Designing a minibinder against a NUDIX hydrolase

How do you cover a patch of protein where oily and charged side chains sit side by side? Burying the oily ones is generally favorable, but a charge stripped of its water needs a new partner. That is the problem posed by this site, made mostly of strands and loops, on a NUDIX hydrolase from Verrucomicrobiaceae. Every structure here is computed, and every effect rests on a model's assessment of the interface, with nothing measured.

The target: MVSNSFPSQSGNYFYEPVMQASAIPYEVTEEGIRVCLIATQNKKRWVFPKASQEGRCSREVAIRAAQEEAGVSGRISEKPVGHYKRLKGSCLYLVEVFPLEVTAYLRGWREIGERQRRWMDATQAAQVLVNPELQDMLWRALKALGPQVAAGAMQSGRVREQMS

The starting binder, 70 residues long: MTAEQLKIFFAILREFRQAIEEAKAKNGGKHSDEVDQAIVAEFKAKLKKEGLEQYSSVLDDLAKMMKAAN

Here is the predicted structure of the unmutated complex.
């Protein structure tokens, strides 16, 4: 049977990765950087906003993911801080990740009320991101922002911290 | 990736998939780890020439998926 050739692009693509892009929405505060996370649909994990690329520029996709899933917009980095891979079923996903400095909050967005949104400082985010690949993306984003974060934190005039 | 990089990336991935399947066909329908690893190394070099080296571990994952599927 030679009629059973490989499926076309409209069929299953076991060997072609699905491209996605993700944003790490962040704000620099006097206490340091905080990042925006969203709960998964089953509410068991915290993740960054993410959407399928489908041939579009990954920066644009990451911007839309932040708007539609987290209700934020802002200035996205020119280049991704990294990428990660995810195998789900028989599909390989390749996710490019961009920090996005939040400059505006949307009043309504596509997934408002369906996915919980939460702002966390870097330490808290690292603790709730149980997926090692997402932790790596967080650390790469923080490393890329380090000078800005350090400058902001030093200017806060913090009350002397408690000893533990 | 830019749109142009995506076109190049997927073209290389399609060639890679074809090379793995051709090697399997020549080996009685079975994957050979040594042959597949050589193909992976060859195509990682192709990605490097196109400035896409940072994505080269995708070929390791695809090879594993293709082996597991058959």
């Amino acid at each position: 049977m030679v009629s059973n050739s490989f499926p076309s692009q409209s069929g299953n693509y076991f060997y072609e990765p699905v491209m996605q892009a993700s944003a790490i929405p962040y704000e620099v505060t006097e206490e340091g950087i905080r990042v925006c996370l969203i709960a998964t649909q089953n509410k068991k994990r915290w993740v960054f906003p993410k959407a399928s690329q489908e041939g579009r520029c990954s920066r644009e996709v990451a911007i839309r993911a932040a708007q539609e899933e987290a209700g934020v917009s802002g200035r996205i980095s020119e280049k991704p801080v990294g990428h990660y891979k995810r195998l789900k079923g028989s599909c390989l996903y390749l996710v490019e990740v961009f920090p996005l400095e939040v400059t505006a909050y949307l009043r309504g967005w596509r997934e408002i009320g369906e996915r919980q949104r939460r702002w966390m400082d870097a330490t808290q985010a690292a603790q709730v991101l149980v997926n090692p690949e997402l932790q790596d993306m967080l650390w790469r984003a923080l490393k890329a922002l380090g000078p800005q974060v350090a400058a902001g934190a030093m200017q806060s005039g913090r009350v002397r911290e408690q000893m533990s | 990736m830019t749109a142009e990089q995506l076109k190049i990336f997927f073209a290389i991935l399609r060639e890679f998939r074809q090379a793995i399947e051709e090697a399997k066909a020549k080996n009685g329908g079975k994957h050979s780890d040594e042959v597949d690893q050589a193909i992976v190394a060859e195509f990682k070099a192709k990605l490097k020439k196109e400035g896409l080296e940072q994505y080269s571990s995708v070929l390791d994952d695809l090879a594993k998926m293709m082996k597991a599927a058959n």

The binder meets the target mainly through helices 1 and 3. Each candidate carries one mutation and is compared with the working design, the best so far.

1. We begin with R17M, in helix 1, where the arginine rests against the target's Y15. The mutation is expected to hurt badly. No reliable pose emerges, so we can only infer a reason: methionine keeps a long, flexible chain, but lacks a polar tip that this spot may need.

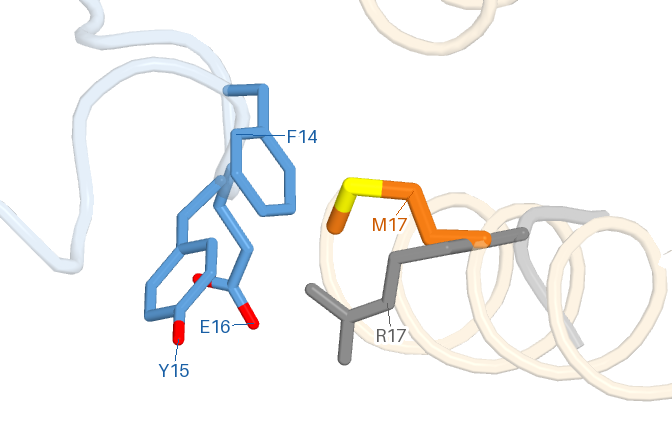
R17M near the target's F14, Y15 and E16, with the old side chain gray, the new one orange and target residues blue. Dashes in these pictures mark polar contacts in a single prediction; the text follows the consensus of the predictions, so the two can differ.

2. Next is E21A, further along helix 1, at a glutamate with no steady hold on the target. Predicted affinity stays about the same. Alanine makes no lasting contact either, suggesting that the position lies outside the interface. We keep the glutamate.

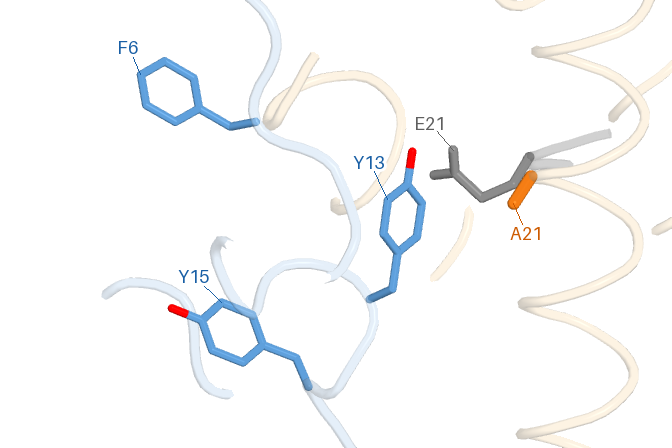
E21A with the target's F6, Y13 and Y15.

3. F10K replaces a helix 1 ring that lies against the target's E16, P17 and M19. The complex is predicted to be about as stable as before. Lysine only grazes E16 and M19, so the ring's packing appears dispensable, although lysine offers no reason to switch.

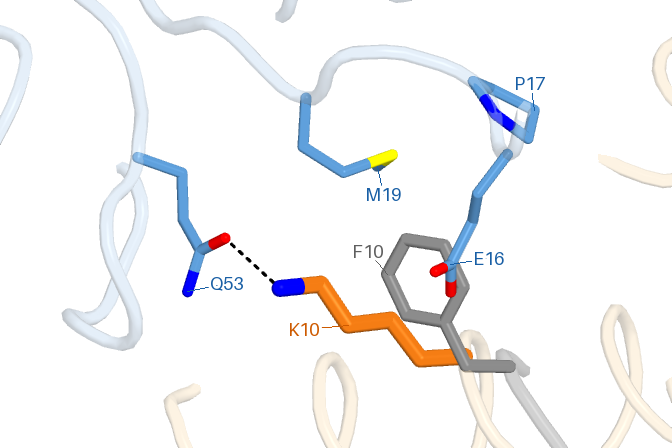
F10K beside the target's E16, P17, M19 and Q53.

4. In helix 1, R14K shortens the side chain that forms a salt bridge with the target's E16. This is expected to make little difference, and we leave it behind. Lysine keeps the charge but finds no steady partner. Perhaps water competes well for this bridge, leaving it little to contribute.

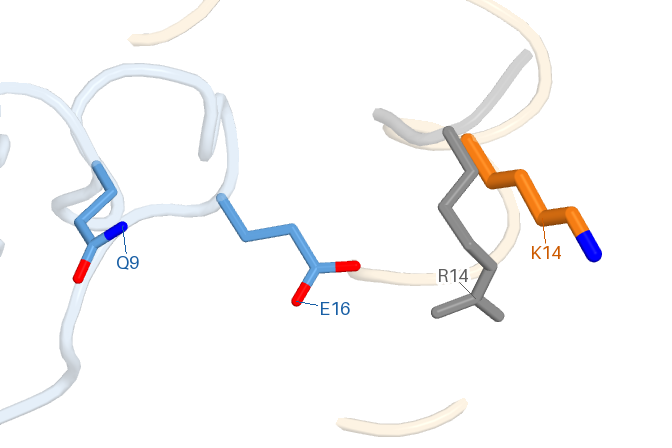
R14K with the target's Q9 and E16.

5. With F10W, we enlarge the ring that covers the target's E16, P17 and M19. The candidate is predicted to bind more weakly, and its placement is uncertain. Since flexible lysine is tolerated, the likely trouble is fitting a larger, rigid ring into this space.

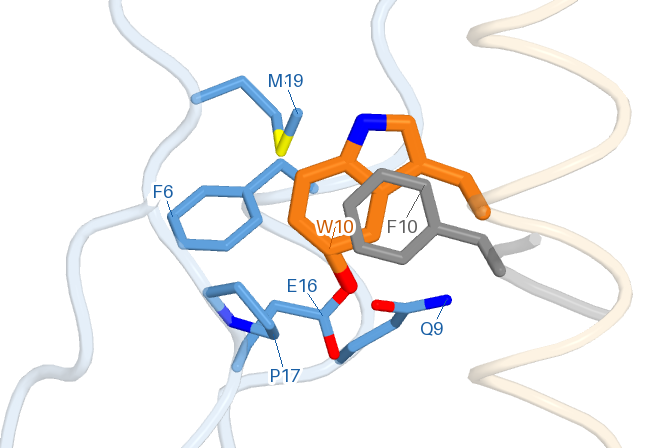
F10W among the target's F6, Q9, E16, P17 and M19.

6. Over in helix 3, D61K reverses the charge of an aspartate that touches the target's K85 and forms a salt bridge with it. Predicted affinity decreases. The model cannot place the binder with confidence, but losing the ion pair is a plausible cause, and facing one lysine with another may add repulsion.

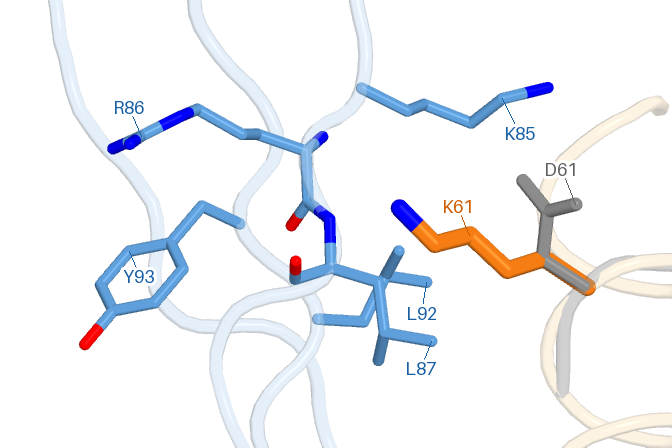
D61K, laid onto the earlier design's pose, near the target's K85, L87 and L92.

7. Y55T changes a helix 3 tyrosine that sits against the target's H83 and E96 and hydrogen bonds to E96. It is predicted to destabilize the complex severely, leaving no dependable pose. Threonine also has a hydroxyl, but probably holds it too near the backbone to reach E96, and it has no ring to cover H83.

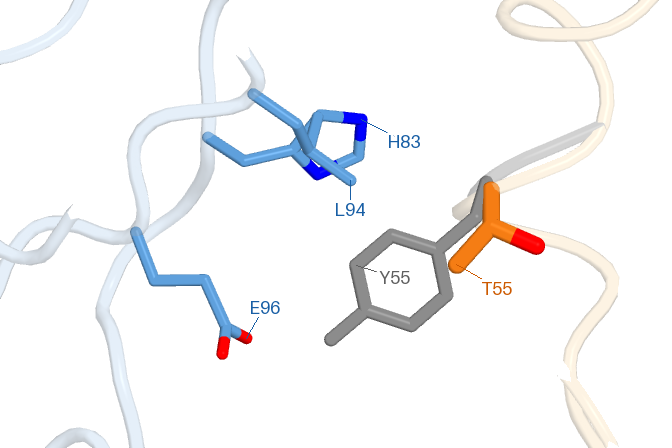
Y55T, laid onto the earlier design's pose, with the target's H83, L94 and E96.

8. Back in helix 1, F9V trims the side chain that meets the target's L94. We expect this to hurt a great deal. There is no trustworthy structure to inspect, but valine plausibly leaves a gap over the nonpolar surface, and its branched shape suits a helix less well.

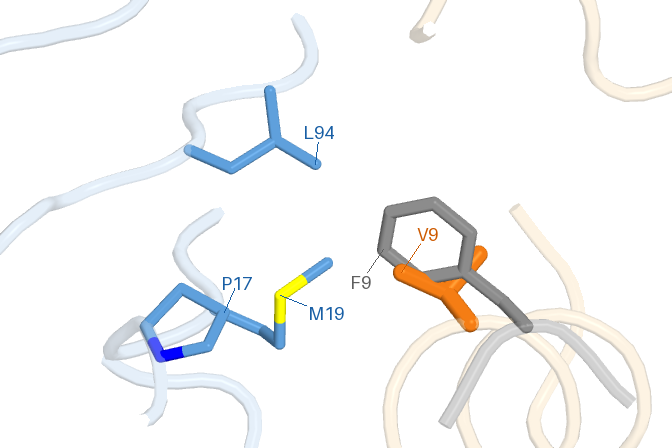
F9V facing the target's P17, M19 and L94.

9. D61Y puts an aromatic ring in place of the aspartate paired with the target's K85. The mutation is predicted to impair binding, and the pose is unresolved. With a neutral and a positive replacement both falling short, the simplest inference is that the small, negative partner for K85 matters.

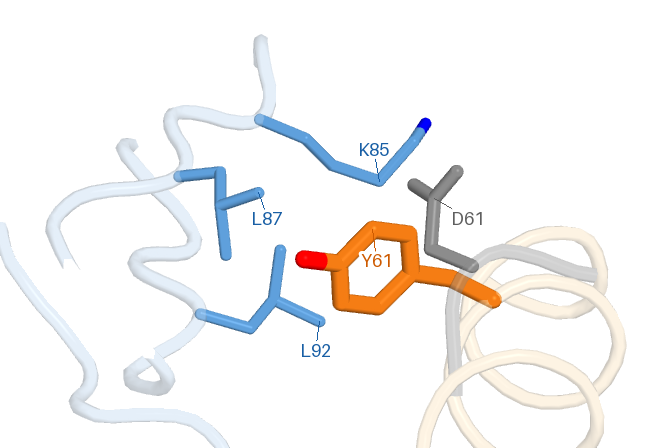
D61Y near the target's K85, L87 and L92.

10. Now consider Y55L, at the tyrosine that contacts the target's H83 and hydrogen bonds to E96. Predicted affinity decreases sharply, and the binder has no clear placement. Neither leucine's greasy bulk nor threonine's hydroxyl suffices, which suggests that the site needs tyrosine's reach, ring and hydroxyl in some combination.

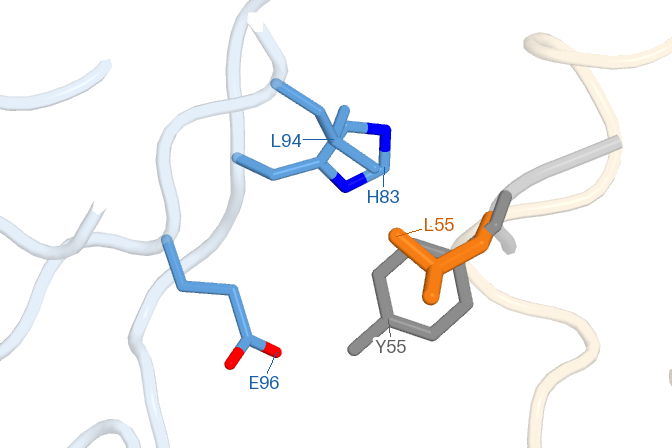
Y55L with the target's H83, L94 and E96.

11. M65R brings a charge to helix 3, where methionine lies on the target's L87 and L92. The candidate is predicted to bind far more weakly, with no convincing pose. Two leucines offer nothing to replace the water around an arginine, and that is the likely cost.

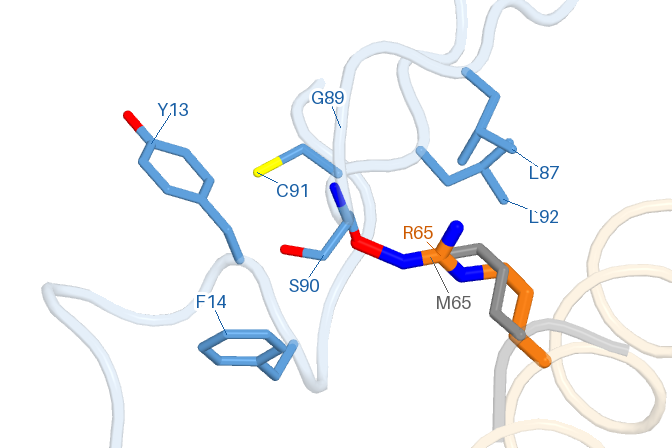
M65R near the target's L87, S90 and L92.

12. F9W enlarges the helix 1 ring that rests on the target's L94. It is predicted to stabilize the complex greatly, and this candidate becomes the working design. Tryptophan now packs against M19, while the binder's F10 loses touch with P17 and its V58 with L94. Taken with valine's result, this suggests a nonpolar space that a broad ring fills well enough to outweigh those losses.

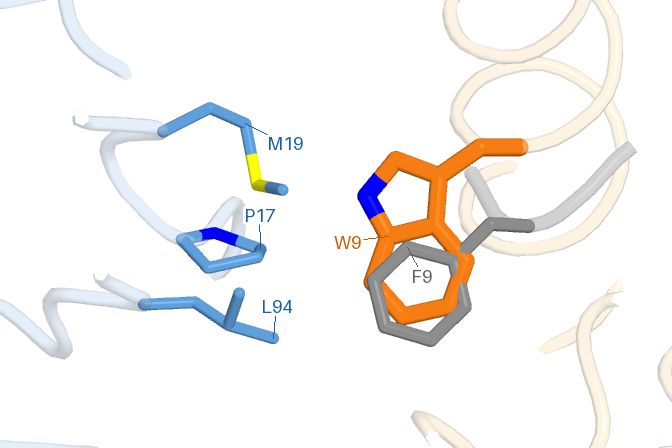
F9W facing the target's P17, M19 and L94.

13. On that background, L6Q makes a helix 1 position polar where leucine touches the target's M19 and G55. This is expected to hurt. Glutamine keeps G55 and hydrogen bonds to the backbone of R56, and the binder's V58 regains L94, but position 6 no longer covers M19. The new bond apparently cannot repay the lost packing, so leucine stays.

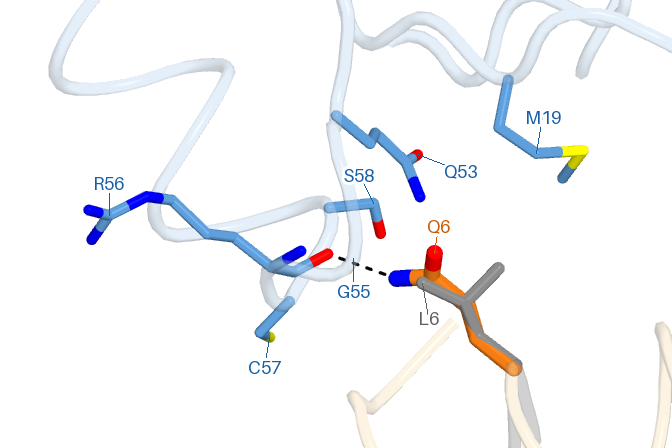
L6Q beside the target's M19, Q53, G55 and R56.

14. R14F swaps the arginine that pairs with the target's E16 for an aromatic ring. It is predicted to impair binding severely, and the model settles on no reliable arrangement. Lysine loses the same salt bridge without penalty, so the known contacts do not explain this result.

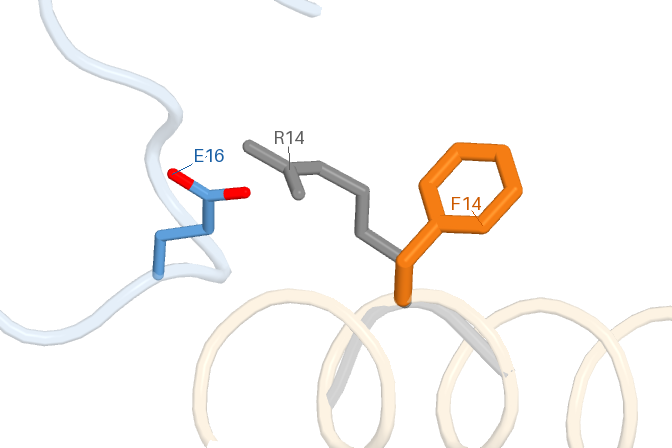
R14F, laid onto the earlier design's pose, next to the target's E16.

15. R17Q replaces the arginine lying against the target's Y15 with a shorter, neutral amide. Predicted affinity increases, and the mutation joins F9W in the working design. Glutamine packs against the target's F14 and Y15 and hydrogen bonds to the backbone of Y15, while the binder's Q18 also reaches the target's F14. Methionine cannot make that bond, which may explain the contrast, though it was tested before F9W.

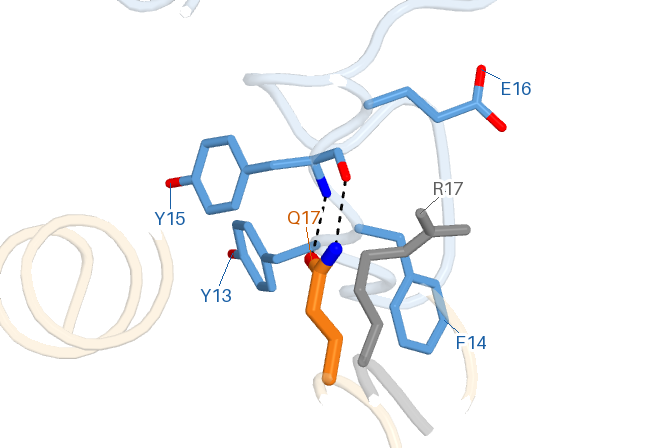
R17Q with the target's Y13, F14, Y15 and E16.

16. In the middle of helix 1, L13N alters the leucine that covers the target's P17. The candidate is predicted to bind much more weakly. Asparagine scarcely reaches the proline, and renewed contact between the binder's V58 and the target's L94 does not compensate. A short polar group is probably a poor match for this nonpolar ring, so we retain leucine.

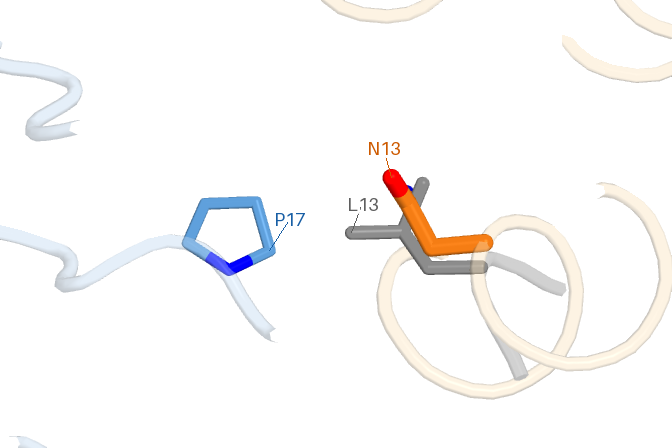
L13N opposite the target's P17.

17. We return to R14F, now with R17Q in place and the arginine still paired with the target's E16. Predicted affinity is essentially unchanged, and the working design stands. The new ring settles against the target's F6 and E16. Its two tests differ only at binder position 17, so glutamine there may anchor the helix well enough to tolerate the swap.

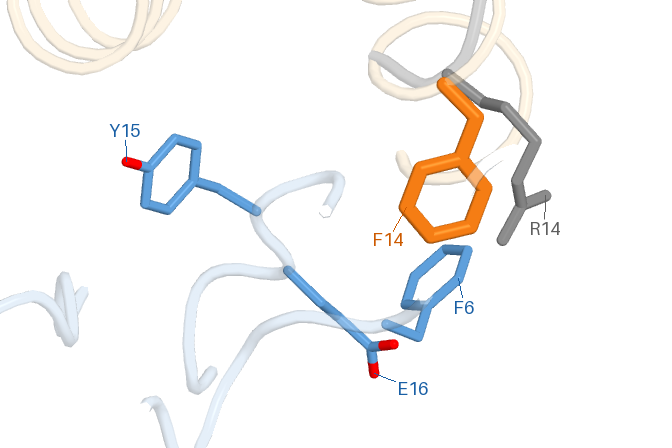
R14F with the target's F6, Y15 and E16.

The best design overall is candidate 15, carrying F9W and R17Q. It has a confidently modelled interface, in which W9 touches both M19 and L94 of the target, and it is predicted to bind far more tightly than the start.

Its sequence: MTAEQLKIWFAILREFQQAIEEAKAKNGGKHSDEVDQAIVAEFKAKLKKEGLEQYSSVLDDLAKMMKAAN

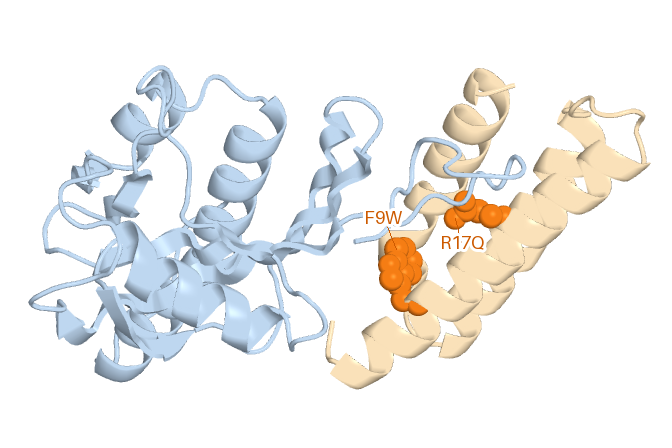
The final complex, with the target pale blue, the binder pale orange and the mutated side chains as orange spheres.

So what does this target want? The predictions favor nonpolar cover for its nonpolar surface: tryptophan at binder position 9 over M19 and L94, leucine at 6 against M19, leucine at 13 on P17, and methionine at 65 by Y15 and L87. They also favor well-placed polar partners: glutamine at 17 for the backbone of Y15, tyrosine at 55 for H83 and E96, and aspartate at 61 for K85.

The predictions argue against shrinking binder position 9, putting polar or charged groups at 6, 13 or 65, using methionine at 17, or giving up Y55 or D61. Position 21 accepts alanine, and position 10 accepts lysine but not tryptophan. Position 14 can do without its salt bridge, yet tolerates phenylalanine only alongside Q17, so judge each mutation in the design that will carry it.